A minibinder against a Myxococcota inorganic diphosphatase

The target is an inorganic diphosphatase from Myxococcota.

Target sequence: MDRRVEVVVEVPRFSPVKRGPSGAVEFISPLPAPFNYGSIPGTLAEDGEPRDVLLLGPRLPRGARGSGLVLGVVRFLDAGVPDPKVIAGERLGAFDRAQLEAFFHVYALAKRLAGRRPTRYEGFVAARDFAHIDALRL

Starting binder sequence: RSPEERKRRRAERLAAGLDTDPPEAYEYYDRADAKIRAMPPKTDEDRAIRERVLRLIDEYESR

Folding the sequences together gives this model.
């Protein structure tokens, strides 16, 4: 079953700057995210915040709402804590997948050098293989 | 593989009618290559991550 989600954009595609709720800079990414980075409103991730998502497609400004089909999940570990990222959009090509993998490896190394360990990219699970989709609580 | 060699291979694939990927995908890989090389690894796992990124870029461009 295909699932479409709404995304509130927090970091526009190719922007290196992530801002907190107050608008203050939280960090500056060494490699900008290749797609819009945001969250799915009304969802609850393990940390009590809405589920993180990357939305494929053209850049959207911070605060904008977009939508897309759930295409898969990036498995990511941040300082020992699972931090899965939903990948949403209309289509996921081979170069999109490679961009995501490259981004998350660089992102992980940056966090590791800042003292956050263990932190790593742990793979991608396509939507058709969602035996565990209920665990995402979308 | 050097940035200059990657650019040459892209041009060869395009001239042969084999490359359908957009230019921004290749630009992103050039940026990823430069960034990962500029980040000094501290541990063996850090070095493995760096090598994985470099291998990923090379594998994609070898298709």
């Amino acid at each position: 079953m295909d699932r479409r989600v709404e995304v509130v954009v927090e970091v526009p595609r190719f922007s290196p700057v992530k801002r907190g709720p107050s608008g203050a800079v939280e960090f500056i990414s060494p490699l900008p995210a290749p797609f819009n980075y945001g969250s799915i409103p009304g969802t609850l991730a393990e940390d009590g915040e809405p589920r993180d998502v990357l939305l494929l497609g053209p850049r959207l400004p911070r605060g904008a709402r977009g939508s897309g089909l759930v295409l898969g999940v990036v498995r990511f570990l941040d300082a020992g804590v699972p931090d899965p990222k939903v990948i949403a959009g209309e289509r996921l090509g081979a170069f999109d997948r490679a961009q995501l993998e490259a981004f998350f490896h660089v992102y992980a190394l940056a966090k590791r050098l800042a003292g956050r360990r263990p932190t790593r990219y742990e793979g991608f699970v396509a939507a058709r293989d969602f035996a565990h989709i209920d665990a995402l609580r979308l | 593989r050097s940035p200059e060699e990657r650019k040459r291979r892209r041009a060869e694939r395009l001239a042969a009618g084999l490359d359908t990927d957009p230019p921004e995908a290749y630009e992103y890989y050039d940026r990823a290559d430069a960034k990962i090389r500029a980040m000094p690894p501290k541990t063996d796992e850090d070095r493995a991550i760096r090598e994985r990124v470099l291998r990923l870029i090379d594998e994609y461009e070898s298709r």

Nothing here is measured in a laboratory: every structure is computed, and every effect is judged from the predicted interface.

The first design makes the binder edits P22L/M39F/L56H, and predicted binding is reduced. In the starting design, which serves as the baseline, P22 has no steady partner, the loop residue M39 lies against target L109, A110 and L113, and L56 in helix 3 touches target E101. The variant has no reliable placement on the target. A rigid ring may fit the nonpolar patch less well than flexible methionine, but the three edits cannot be separated.

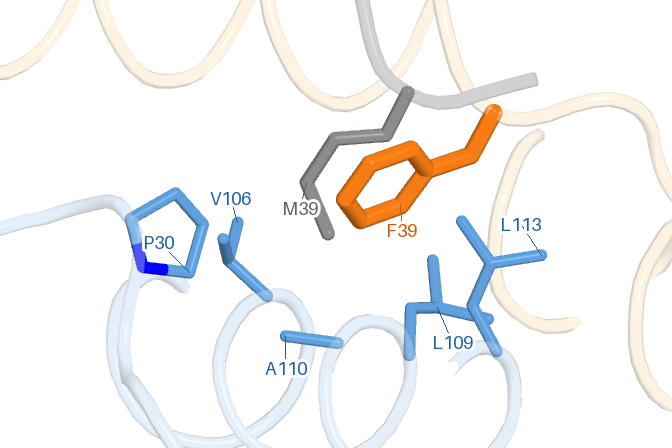
M39F beside target P30, V106, L109, A110 and L113, with the old side chain gray, the new one orange and target residues blue. Each close-up shows one of several predicted models, with close polar atoms joined by dashes; the description keeps to bonds found in a majority of the models.

With R31T/D46Y/L56K, computed binding goes down sharply. Binder R31 in helix 2 rests on target P32, while D46 in helix 3 touches target L109 and forms salt bridges with target R112 and R117. The variant's position is uncertain. Tyrosine cannot supply the negative charge those arginines pair with, which is a plausible cause, though the other edits may contribute.

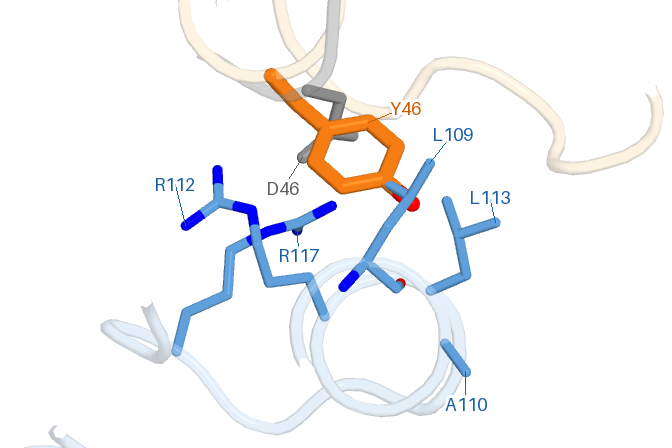
D46Y near target L109, R112 and R117, with the variant laid onto the earlier design's pose.

P40E is predicted to impair binding. This loop proline only grazes target L113, and the variant is not docked with confidence, so contacts explain little. Proline restricts the backbone and may help position the neighboring binder residue M39.

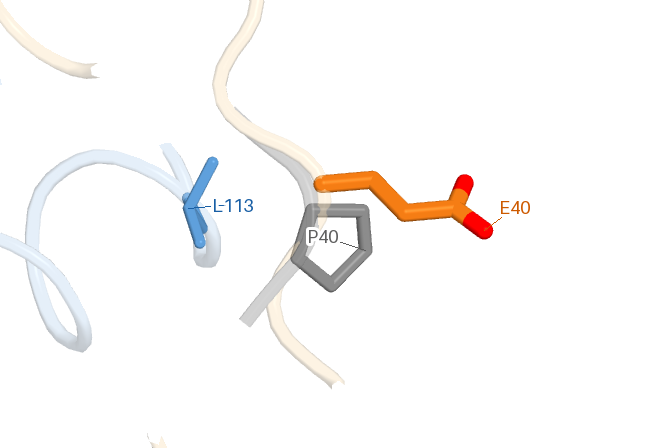
P40E beside target L113.

The edit Y28D is predicted to destabilize the complex greatly. From helix 2, the tyrosine packs against target F14, L31 and P34 and hydrogen-bonds to the backbone of target P32. No dependable arrangement emerges with aspartate. A short, charged side chain probably cannot cover this nonpolar surface and would be costly to bury there.

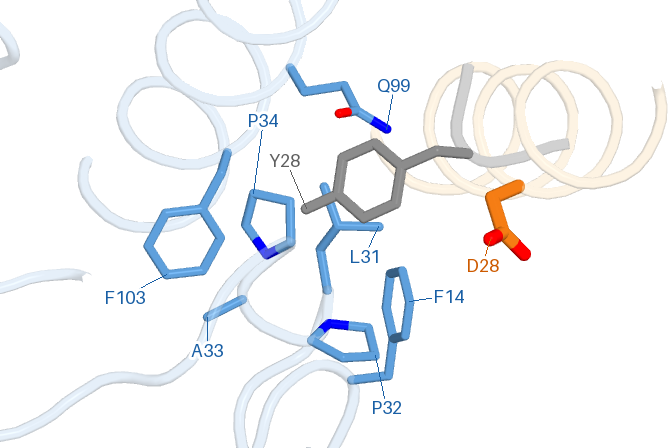
Y28D among target F14, L31, P32 and P34, with the variant laid onto the earlier design's pose.

Predicted binding is reduced for K35V/P40Y/P41G. Binder K35 in helix 2 leans on target P30, P40 brushes target L113, and P41 has no regular contact. The modelled complex is too uncertain to show replacements. Removing two prolines may loosen the loop, in keeping with P40E, but the shorter side chain at 35 could also matter.

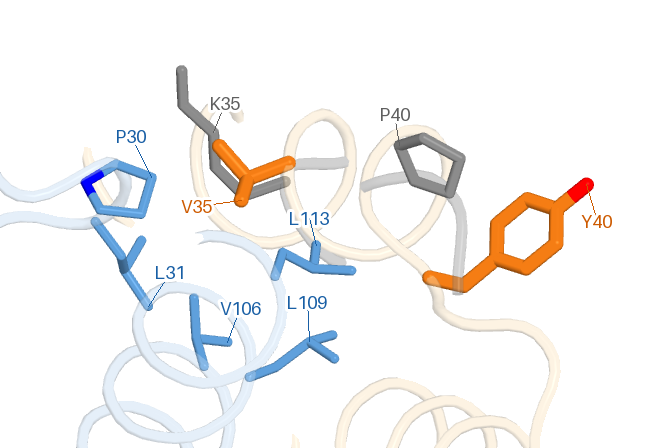
K35V and P40Y near target P30, L31, V106, L109 and L113.

E45V sends computed binding far down. The glutamate, in helix 3, lies along target R112 and forms a salt bridge with it. The valine variant finds no convincing binding position. Valine lacks both the charge and the reach, and it is less favorable in a helix, so pairing and local structure may both suffer.

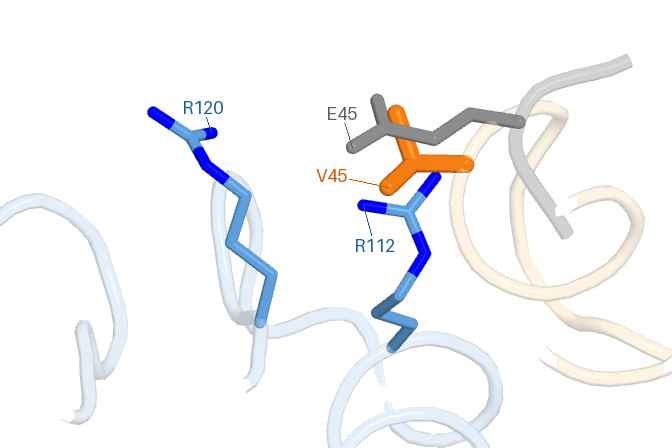
E45V near target R112 and R120, with the variant laid onto the earlier design's pose.

P22N is predicted to improve binding. Where the loop proline had no steady partner, asparagine touches target F95 and hydrogen-bonds to target D96 and Q99. Binder D19 also reaches target F95 and binder A25 meets target Q99, while binder A32 leaves target L31. An amide can both donate and accept hydrogen bonds, which likely suits this polar edge. This design becomes the baseline.

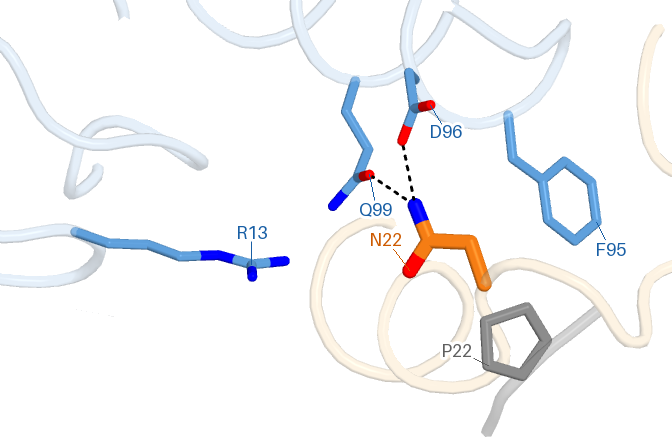
P22N with target R13, F95, D96 and Q99.

Y28S/K35I/L56W is predicted to impair binding severely. In the baseline, Y28 also covers target Q99 and F103, K35 touches target P30, and L56 sits against target E101 and A102. The variant cannot be placed reliably. Serine keeps a hydroxyl but loses the ring and its reach, a likely cost given Y28D, although neither companion edit is tested alone.

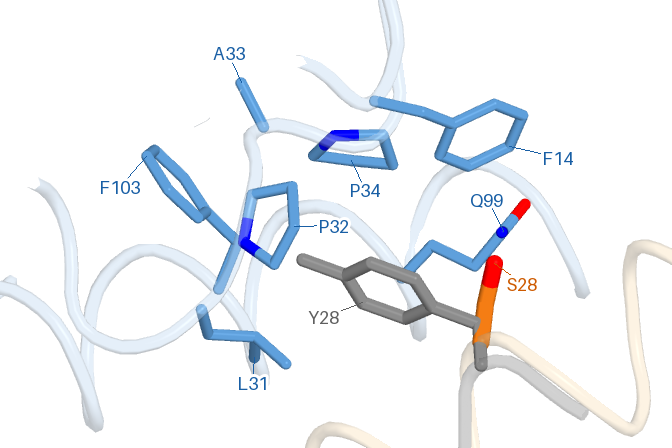
Y28S near target F14, L31, P34 and F103, with the variant laid onto the earlier design's pose.

For Y28H/D46N/Y60M, computed binding goes down steeply. These edits alter the tyrosine on the target's nonpolar loop surface, the aspartate paired with target R112 and R117, and Y60, which rests on target A94 and F95 from helix 3. The new contacts are unresolved. Histidine is smaller and more polar than tyrosine, and asparagine keeps aspartate's shape without its charge; either could be responsible, as could the ring lost at 60.

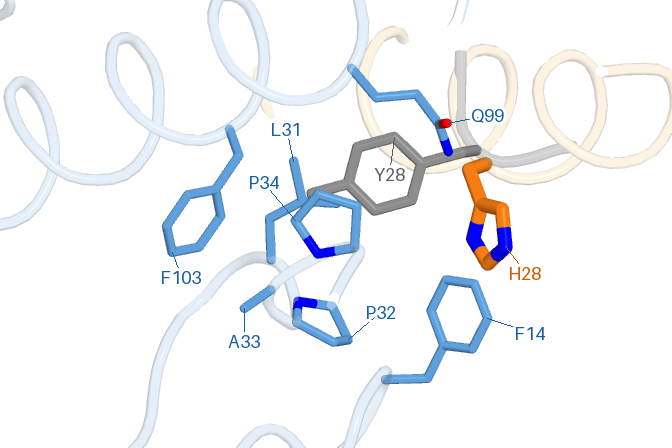
Y28H near target F14, L31, P34 and F103, with the variant laid onto the earlier design's pose.

Y29F is predicted to stabilize the complex. This helix 2 tyrosine packs against target F95, A98 and Q99 and hydrogen-bonds to the backbone of F95. Phenylalanine retains only the contacts with A98 and Q99, so the contacts do not explain the gain. Perhaps the hydrogen bond does not repay the cost of taking the hydroxyl out of water. The baseline now carries P22N/Y29F.

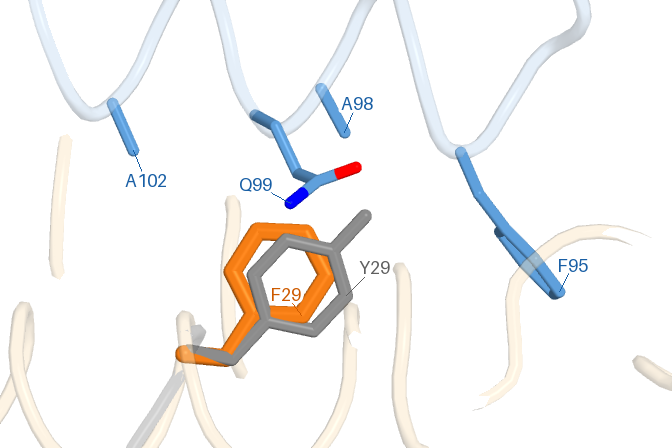
Y29F facing target F95, A98, Q99 and A102.

With I49Q, predicted binding is reduced. The helix 3 isoleucine packs against target H105 and R112. Glutamine still touches R112 but trades packing on H105 for a hydrogen bond. Binder T43 loses its hydrogen bond to target R112, binder E45 loses its salt bridge to the same residue, and binder L56 leaves target A98. The longer side chain may disturb the arrangement around that arginine.

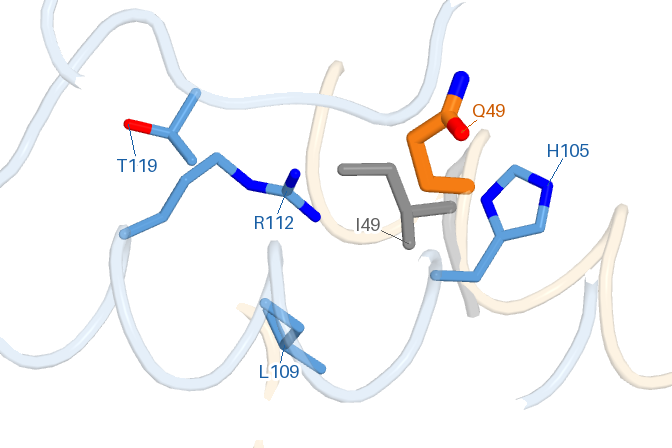
I49Q among target H105, L109, R112 and T119.

D46P is predicted to destabilize the complex strongly. Proline keeps the contact with target L109 but loses the salt bridges to target R112 and R117. Distant contacts shift too: binder E24 loses its salt bridge to target R13, and binder N22 and A25 leave target F95 and Q99, although binder Y28, F29 and A32 gain packing. Lost charge is a likely cause, consistent with the designs containing D46Y and D46N, but proline may also distort helix 3.

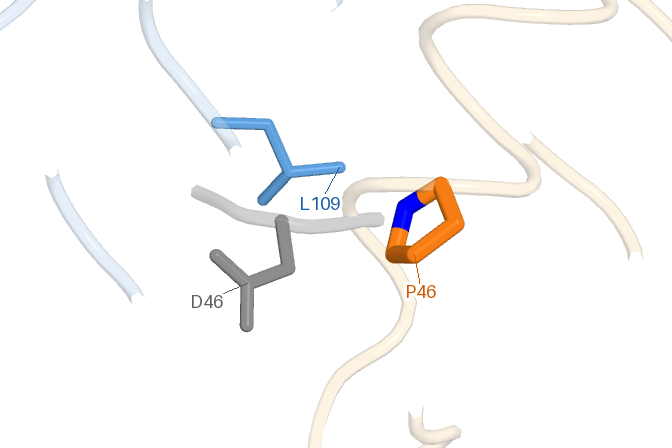
D46P beside target L109, with the old binder laid onto the new pose.

Computed binding goes down heavily with F29Y/L56A/R63F. Binder F29 contacts target A98 and Q99, L56 spans target A98, E101 and A102, and the terminal R63 only skims target A94 and F95. No trustworthy placement is found for the variant. Restoring tyrosine reverses an earlier gain, and alanine probably leaves a gap against the target helix, but their shares and that of R63F are unknown.

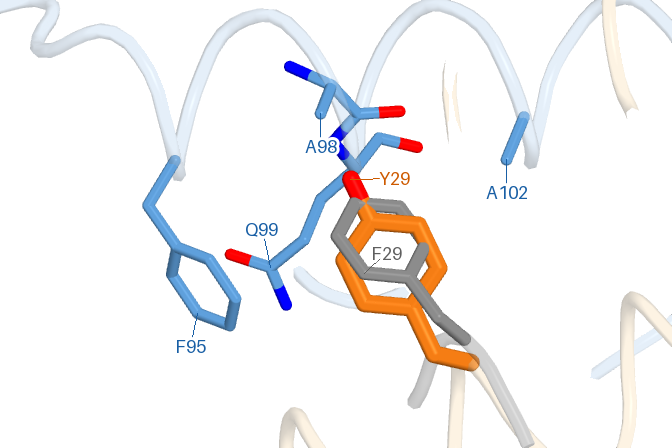
F29Y near target F95, A98, Q99 and A102.

R52D leaves predicted binding essentially unchanged. The helix 3 arginine forms a salt bridge with target E101 and touches target H105; aspartate keeps only the latter contact. Tolerance of a charge reversal suggests that this salt bridge contributes little, perhaps because water competes for it. The baseline keeps R52.

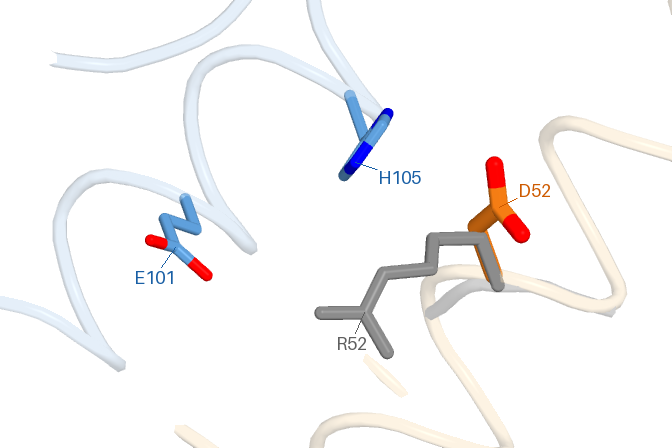
R52D beside target E101 and H105.

Predicted binding is improved by I49T/Y60F/S62R, all in helix 3. Threonine keeps isoleucine's packing on target H105 and hydrogen-bonds to target R112; being short and branched, it may fit where glutamine does not. F60 touches target A94, F95 and A98, whereas Y60 in the baseline touches only F95. Position 62 has no steady contact before or after. Binder F29 gains target F95 and binder M39 gains target V106, while binder D19 leaves F95 and binder N22 loses both hydrogen bonds. No single edit can be credited, and all three enter the baseline.

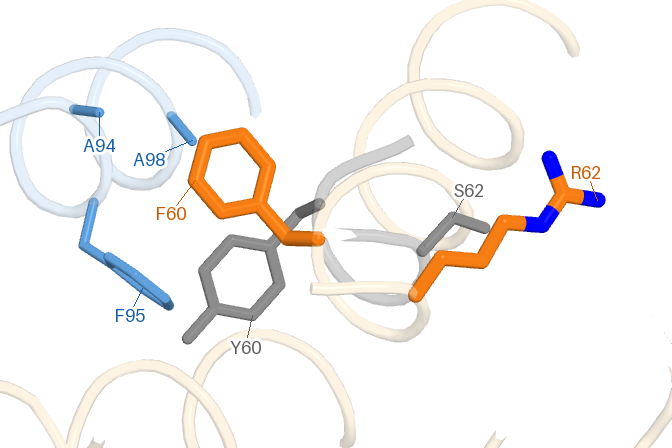
Y60F and S62R, shown with target A94, F95 and A98.

Y28W/E45N/L56K is predicted to impair binding. Tryptophan preserves tyrosine's contacts, including the backbone hydrogen bond to target P32, and adds target A102. Asparagine at 45 hardly reaches target R112, giving up salt bridges to it and to target R120. Lysine at 56 pairs with target E101 but abandons target A98 and A102. Binder E24 and R52 lose their salt bridges, while binder D19 and A32 gain packing. The losses at 45 and 56 look more likely causes than the larger ring, though none is isolated.

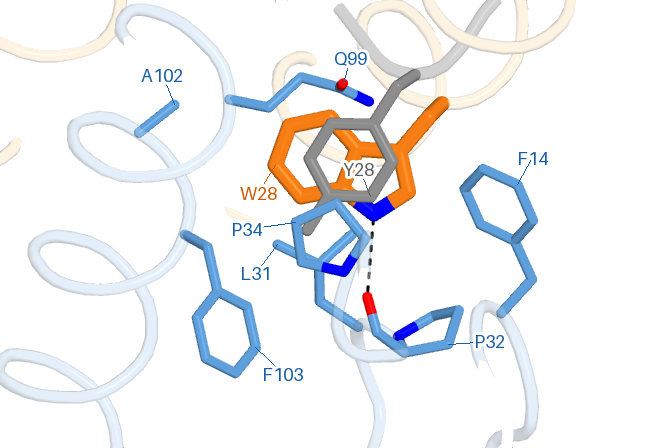
Y28W among target F14, L31, P32, P34, Q99, A102 and F103.

The best design overall carries P22N/Y29F/I49T/Y60F/S62R. Its predicted binding is greatly improved over the start, and its interface is modelled with confidence.

Final binder sequence: RSPEERKRRRAERLAAGLDTDNPEAYEYFDRADAKIRAMPPKTDEDRATRERVLRLIDEFERR

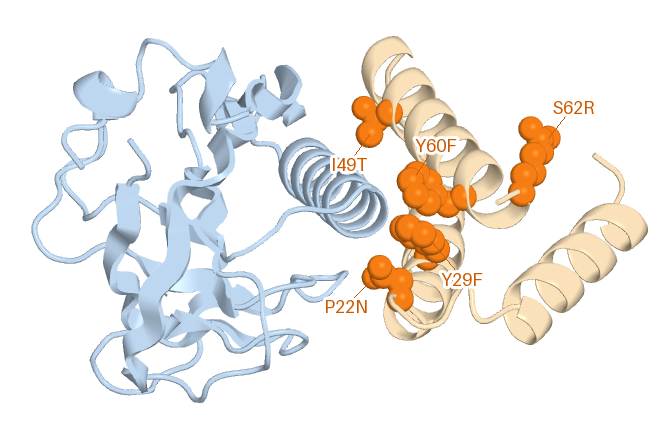
The final complex, with the target pale blue, the binder pale orange and side chains that differ from the start as orange spheres.

Against this target, the predictions favor a large aromatic residue at binder position 28, covering target F14, L31, P34 and F103 and hydrogen-bonding to the backbone of P32. They also favor acidic residues at binder positions 45 and 46, facing target R112, R117 and R120. Around target F95 and A98, they favor phenylalanine at binder position 29 and asparagine at 22, though the latter's hydrogen bonds do not persist. Phenylalanine at 60 and threonine at 49 are supported only as part of a combined change.

Binder I36, M39 and L56 provide nonpolar packing along the target helix and appear worth keeping, although none is tested alone. The charge at binder position 52 seems dispensable. The predictions argue against a small or charged residue at 28, removing the acids at 45 and 46, glutamine at 49, and replacing the loop proline at 40.